# Changes to a minibinder against a DUF1292 domain-containing protein

Target, a DUF1292 domain-containing protein from the Terrabacteria group: MSRISIKNMDGTMEEVDLVNAFKINELNKRFVILSKGESAGEGMSKIYVSEFIENEPGVYSLVGIKDDQIWQRVKEAMKQIVES

Starting binder: DDDDKVETITLELPKVDEKGKKIGKKKITFTIIKDKKGNVTTTKTDDGKTVIIKFELESEKDGTLYLSITINGKKRKFVLARYKN

The predicted pose of the binder on its target:
């Protein structure tokens, strides 16, 4: 597992498992797919997608995805990285 | 369209020892390859170690994506969530 430390909004550091990363060129934004080990019930886990930025060399922060239109574009991108 | 499409994303991270002292840098690289049959594979290289990751869409219900992710032949099921912090 590839664990990375991310910087939360309150300045604290959190370790998460990094599963994948991709860029949406139209938006000029980079996104990470990450796991926090959270259960979603029925033998499933939650996996998160967030925009990320590098605040300082080697220090990454999750920006989140608050815009519904960006979220729809991200879901379209996720469908392009799945096996069809 | 081009046949095999390749996208690469690299994150550069500090490499630390057991006491937390920076002893160098390491890279985590994701390469997403889509072949002309529509098969999509992600290769993750972490400090020289490489694994193959496959994503499969199981279903989409009420805007929520349900995925299977296979890493080194082991398949796990996930619910995709938006990080909104």
């Amino acid at each position: 597992m590839s664990r990375i430390s991310i910087k939360n909004m309150d300045g604290t550091m959190e370790e998460v498992d990094l599963v994948n990363a991709f860029k949406i060129n139209e938006l000029n934004k980079r996104f990470v797919i990450l796991s926090k080990g959270e259960s979603a019930g029925e033998g499933m886990s939650k996996i998160y997608v967030s925009e990320f930025i590098e605040n300082e060399p080697g220090v990454y922060s999750l920006v989140g995805i608050k815009d519904d239109q960006i979220w729809q574009r991200v879901k379209e991108a996720m469908k392009q990285i799945v096996e069809s | 369209d081009d046949d095999d499409k390749v996208e690469t994303i690299t994150l550069e991270l500090p490499k630390v020892d057991e006491k937390g002292k920076k002893i160098g840098k390491k890279k985590i690289t994701f390469t997403i390859i889509k072949d002309k049959k529509g098969n999509v594979t992600t290769t993750k290289t972490d400090d020289g170690k490489t694994v193959i990751i496959k994503f499969e869409l199981e279903s989409e219900k009420d805007g929520t994506l349900y995925l299977s992710i296979t890493i080194n032949g082991k398949k796990r099921k996930f619910v995709l969530a938006r990080y909104k912090n």

Nothing here is measured in a laboratory: the structures are computed, and each effect is judged from the predicted interface.

## The surfaces around target Met78 and Asn20

Step 1, Leu67→Phe/Lys77→Glu/Leu80→Phe, is predicted to weaken binding greatly, and the starting design remains the incumbent. Both new rings add contacts: Phe67 with target Met78 and Val82, and Phe80 with target Ile47. Glu77 keeps its backbone pairing with target Ser45, but binder Phe55 loses its pairing with target Glu83. Two larger side chains beside Met78 may crowd the interface.

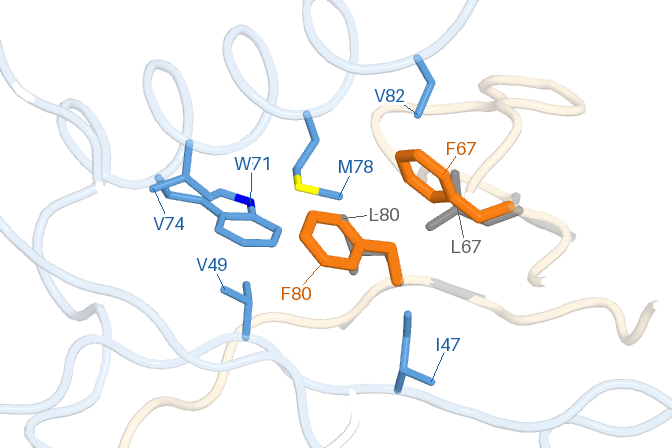
Leu80→Phe and Leu67→Phe near target Ile47, Val49, Trp71, Met78 and Val82, with old side chains gray, new ones orange and target residues blue. These views use one predicted model apiece and draw its polar contacts as dashes; only those that persist from model to model count as bonds in the text.

Step 2, Phe30→Tyr/Lys44→Tyr/Phe78→Tyr, is predicted to be damaging. Tyr30 and Tyr78 touch the same target residues as the phenylalanines, so their hydroxyls bring no evident benefit. Tyr44 gives up the hydrogen bond to target Ser2, and binder Thr42 loses its bond to target Asn20.

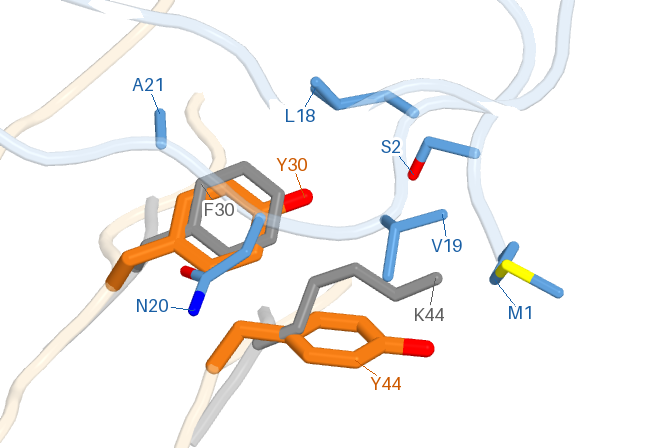
Phe30→Tyr and Lys44→Tyr beside target Met1, Ser2 and Leu18 through Ala21.

In step 3, Val40→Tyr/Phe55→Leu/Glu56→Lys is predicted to weaken binding. Phe55 spans target Asn20, Ile33, Met78 and Val82, whereas the smaller leucine reaches only Val82 and loses the backbone pairing with target Glu83. Tyr40 trades target Val82 for Gln80. Lys56 removes a like-charge clash with Glu83, but any benefit seems outweighed, plausibly by the missing ring.

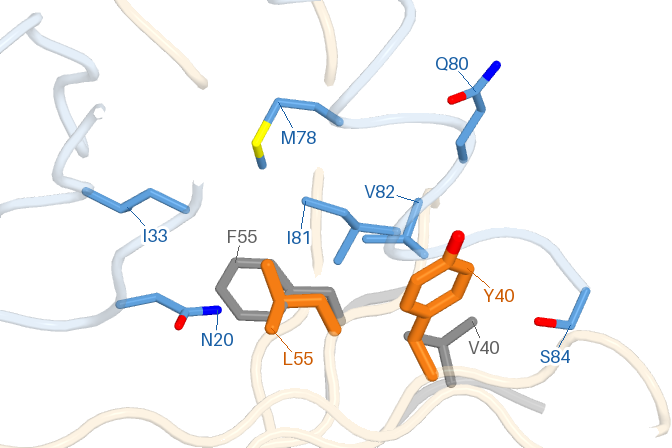
Phe55→Leu and Val40→Tyr among target Asn20, Ile33, Met78, Gln80, Ile81 and Val82.

Step 4, Phe30→Tyr/Leu67→Lys/Lys77→Arg, is predicted to be severely damaging. The model cannot place this binder reliably, so its contacts are unknown. One possible cause is the charge at position 67, where leucine lies near the nonpolar target Met78 and Val82.

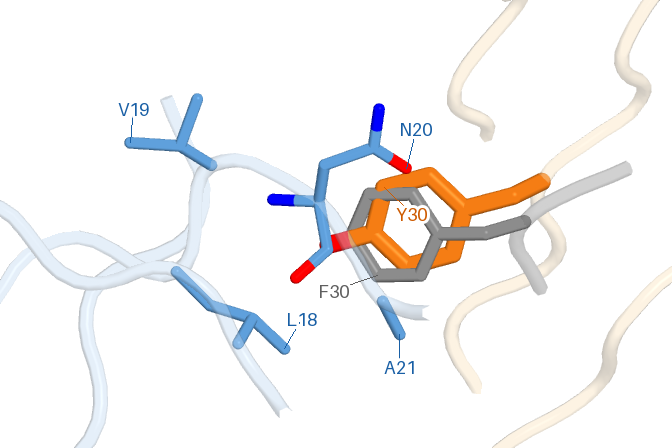
Phe30→Tyr with target Leu18, Val19, Asn20 and Ala21.

Step 5, Phe30→Gln/Glu56→Ala/Arg82→His, is predicted to weaken binding sharply, again with no dependable arrangement of the complex. In the incumbent, Phe30 covers target Leu18 through Ala21. Binder Arg82 lies against target Trp71, hydrogen-bonds to the Ile65 backbone and forms a salt bridge with Asp68. Polar glutamine and short, mostly neutral histidine are probably poor substitutes for these roles.

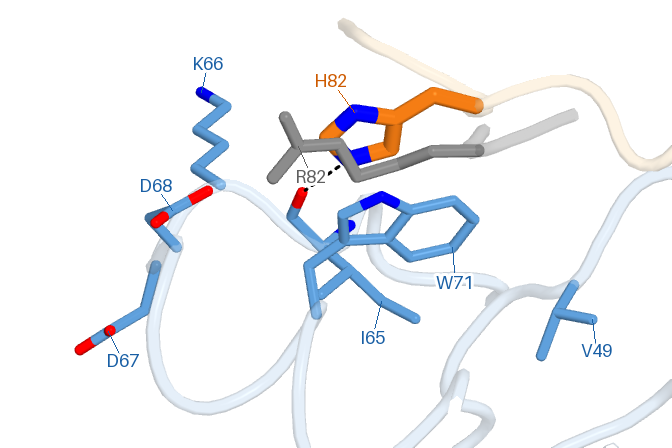
Arg82→His near target Val49, Ile65, Asp68 and Trp71.

## The target's strands and their margins

Step 6, Leu11→Phe/Val51→Thr/Ala81→Lys, is predicted to strengthen binding, and all three changes enter the incumbent. Phe11 keeps the contacts with target Phe52 and Tyr60 and adds Leu18, Ala21 and Val32. Lys81 preserves the backbone pairing with target Ile47 and Val49, while its longer side chain reaches Lys46 as well as Tyr48. Thr51 makes no lasting target contact. Broader packing may explain the gain, although no single change is isolated.

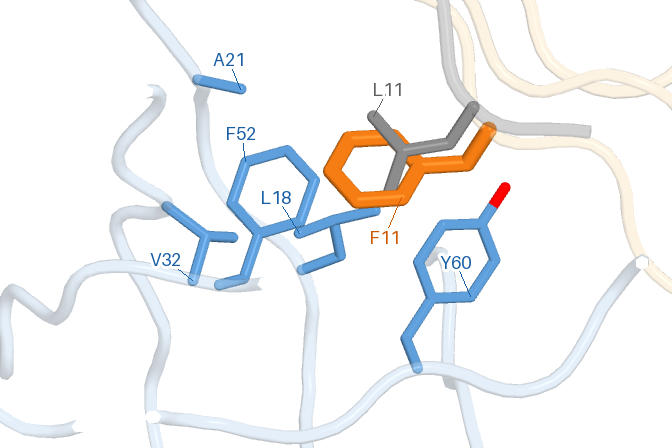
Leu11→Phe among target Leu18, Ala21, Val32, Phe52 and Tyr60.

Step 7, Lys44→Ile alone, is predicted to be tolerated, and the incumbent keeps its lysine. The hydrogen bond to target Ser2 disappears, and isoleucine only grazes Ser2, Leu18 and Val19. That bond therefore appears dispensable, and its loss is unlikely to account for step 2 by itself.

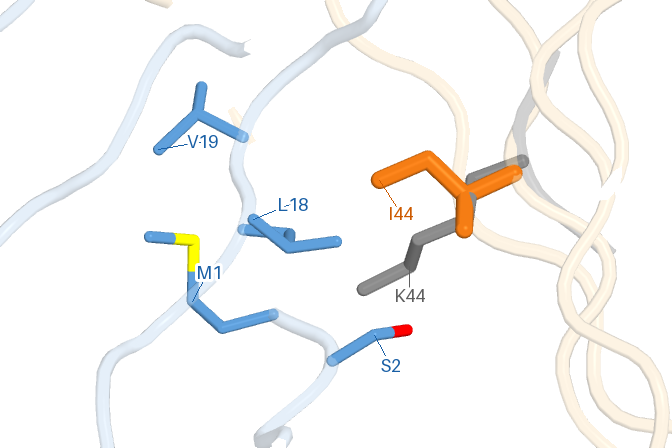
Lys44→Ile beside target Met1, Ser2, Leu18 and Val19.

For step 8, Ile9→Leu/Ile32→Thr/Lys34→Glu, the prediction is weaker binding. Leu9 retains target Ala21, Phe22 and Arg30. Thr32 loses light contacts with target Asn20 and Ile81, and Glu34 lacks lysine's hydrogen bond to target Gln80. Binder Glu7 also leaves target Phe22 and Lys23, so several small losses may add up.

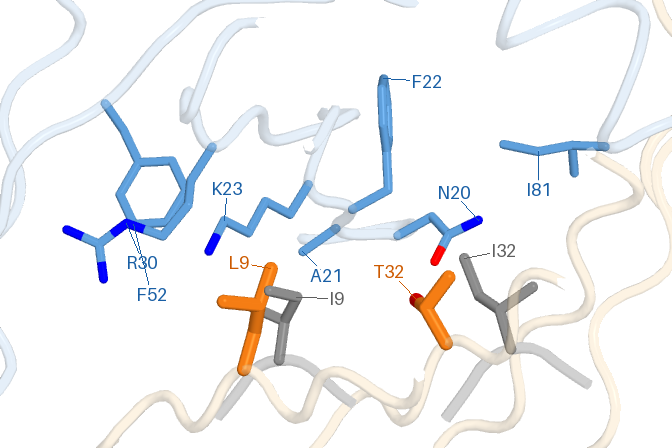
Ile9→Leu and Ile32→Thr near target Ala21, Phe22, Arg30 and Ile81.

Step 9, Pro14→Phe/Leu57→Phe/Arg82→Lys, is predicted to be damaging. Phe14 rests on target Gly58, and Phe57 meets target Lys79 instead of Val82. Lys82 still touches target Trp71 but loses Ile65 and the salt bridge to Asp68. Together with step 5, this suggests that the site needs arginine's reach and flat guanidinium group as well as its charge.

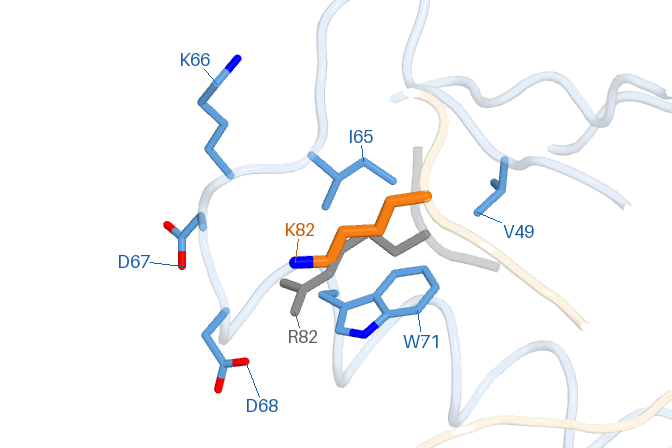
Arg82→Lys near target Val49, Ile65, Asp68 and Trp71.

In step 10, Leu65→Val/Leu80→Glu/Tyr83→Gln is predicted to weaken binding greatly. Val65 still touches target Lys75. Glu80 loses target Met78 and puts a carboxylate among Ile47, Val49 and Trp71, where shedding water is likely to be costly. Gln83 gives up the ring's packing against target Tyr48, Ser50 and Leu62, along with the backbone pairing to Val49. Either of these last two changes could account for much of the decline.

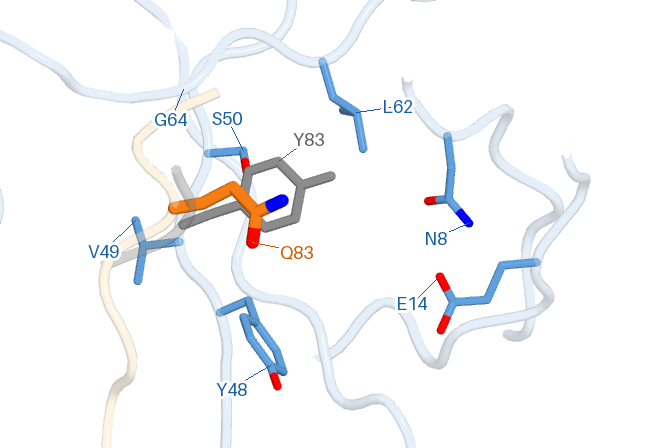
Tyr83→Gln beside target Tyr48, Val49, Ser50 and Leu62.

Step 11, Phe11→Leu/Ile53→Leu/Lys81→Leu, is predicted to leave binding about the same, so the incumbent stands. Leu11 loses target Ala21 and Val32, while position 53 brushes target Val19 as before. Leu81 reproduces lysine's contacts with target Lys46 and Tyr48, suggesting that bulk matters more than charge there. The result also cautions against crediting step 6 to Phe11 alone.

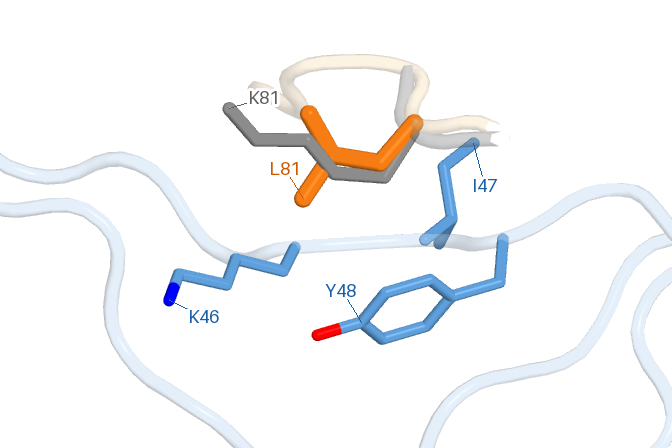
Lys81→Leu alongside target Lys46, Ile47 and Tyr48.

Step 12, Ile9→Val/Glu60→Met/Tyr66→Leu, is predicted to weaken binding. Val9 exchanges target Arg30 for Phe52. Neutral Met60 cannot keep the salt bridge to target Lys79, and Leu66 has only faint contact with target Met44, on which the tyrosine rests. These peripheral losses may share responsibility.

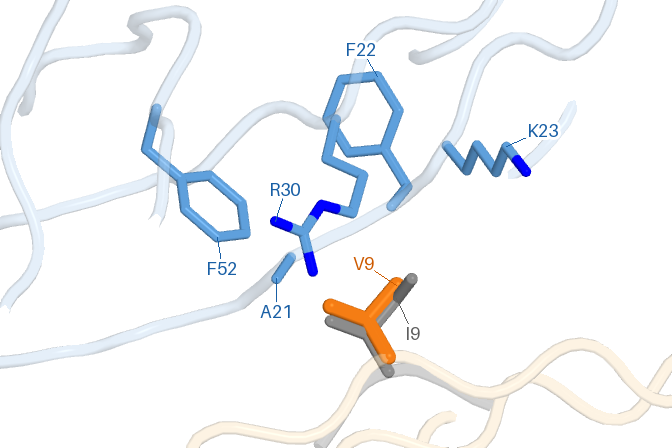
Ile9→Val near target Ala21, Phe22, Arg30 and Phe52.

## The target's N-terminus, helices and loops

Step 13, Lys26→Arg alone, is predicted to be advantageous and is carried forward. Lysine has no persistent target contact, whereas arginine hydrogen-bonds to the backbone of target Arg3. Its longer side chain, with several hydrogen-bond donors, probably reaches a carbonyl that lysine misses. The gain comes despite binder Ile28 losing contact with target Leu18.

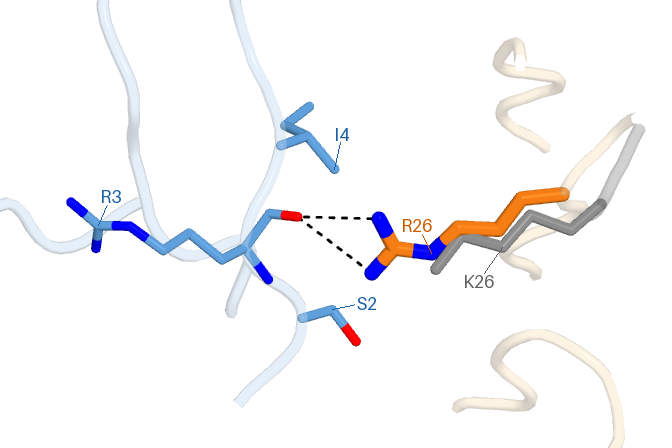
Lys26→Arg next to target Ser2, Arg3 and Ile4.

Step 14, Leu13→Ile/Pro14→Ala/Leu65→Phe, is predicted to strengthen binding and gives the new incumbent. Ile13 keeps target Tyr60 but loses Ile4. Ala14 has the backbone NH that proline lacks, and it pairs with target Gly58. Phe65 extends from target Lys75 to Met78 and Lys79, whose long side chains offer a ring nonpolar surface. Both the new pairing and the wider packing are plausible contributors.

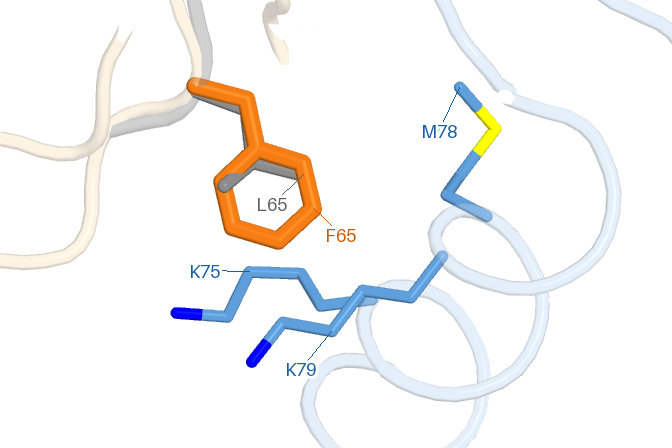
Leu65→Phe against target Lys75, Met78 and Lys79.

Step 15, Glu7→Lys/Lys34→Pro/Lys84→Leu, is predicted to be tolerated, and the incumbent is unchanged. Lys7 loses a marginal contact with target Lys23, Pro34 drops the hydrogen bond to target Gln80, and Leu84 settles against target Lys66. These edge contacts either matter little or offset one another, so the Gln80 bond alone is a doubtful explanation for step 8.

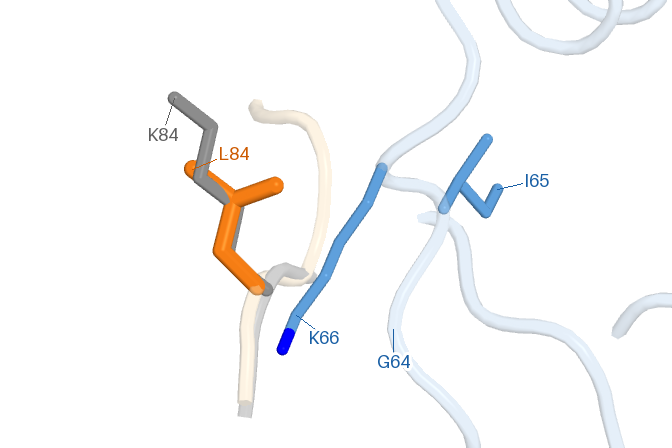
Lys84→Leu beside target Gly64, Ile65 and Lys66.

Step 16, Glu7→Asp/Phe55→Tyr/Glu60→Ala, is predicted to be severely damaging. Positions 7 and 60 lose only faint contacts, with target Lys23 and Lys79. Tyr55 forms hydrogen bonds to target Asn20 and the Val19 backbone, but abandons Ile33, Met78, Ile81, Val82 and the pairing with Glu83. The hydroxyl appears to draw the ring out of its hydrophobic pocket, making this the likeliest cause.

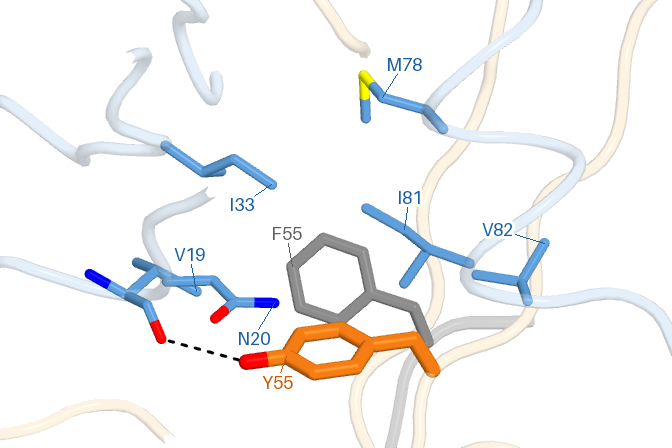
Phe55→Tyr among target Val19, Asn20, Ile33, Met78, Ile81 and Val82.

## The resulting design

The best design is the incumbent from step 14, carrying Leu11→Phe/Leu13→Ile/Pro14→Ala/Lys26→Arg/Val51→Thr/Leu65→Phe/Ala81→Lys. It is predicted to bind far more strongly than the starting design, and its interface is modelled with confidence.

Final binder: DDDDKVETITFEIAKVDEKGKKIGKRKITFTIIKDKKGNVTTTKTDDGKTTIIKFELESEKDGTFYLSITINGKKRKFVLKRYKN

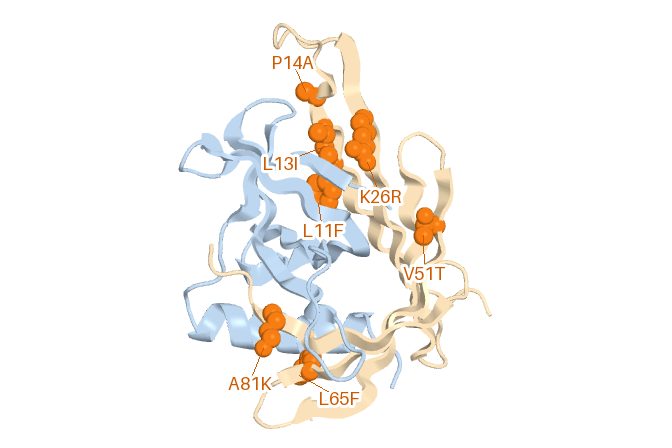
The whole final complex, with the target pale blue, the binder pale orange and the side chains that differ from the start shown as orange spheres.

## What the target wants from a binder

The predictions favor a binder that pairs its backbone with the target's strand from Ser45 to Val49 and fills the adjoining nonpolar surfaces closely. Most changes come in groups, so preferences at individual positions are largely inferred.

In the binder, the favored core has phenylalanine at 55 for the pocket around target Ile33, Met78 and Val82, phenylalanine at 30 over target Leu18 through Ala21, and leucine at 80 against target Ile47, Val49 and Trp71. Arginine suits position 82 beside target Asp68, and tyrosine suits 83 beside target Tyr48 and Leu62.

Around this core, the clearest single gain is arginine at 26, reaching the backbone of target Arg3. The predictions also favor a free backbone NH at 14 with a small side chain, and a ring at 65 on the target's helix. Phenylalanine or leucine serves at 11, and lysine or leucine at 81. Positions 7, 34, 44 and 84 appear more permissive.

The predictions argue against charge or extra bulk at 67 and 80, a hydroxyl or smaller side chain at 55, polar replacements at 30, glutamine at 83, and shorter substitutes for Arg82. They also disfavor gaining hydrogen bonds at the expense of hydrophobic packing.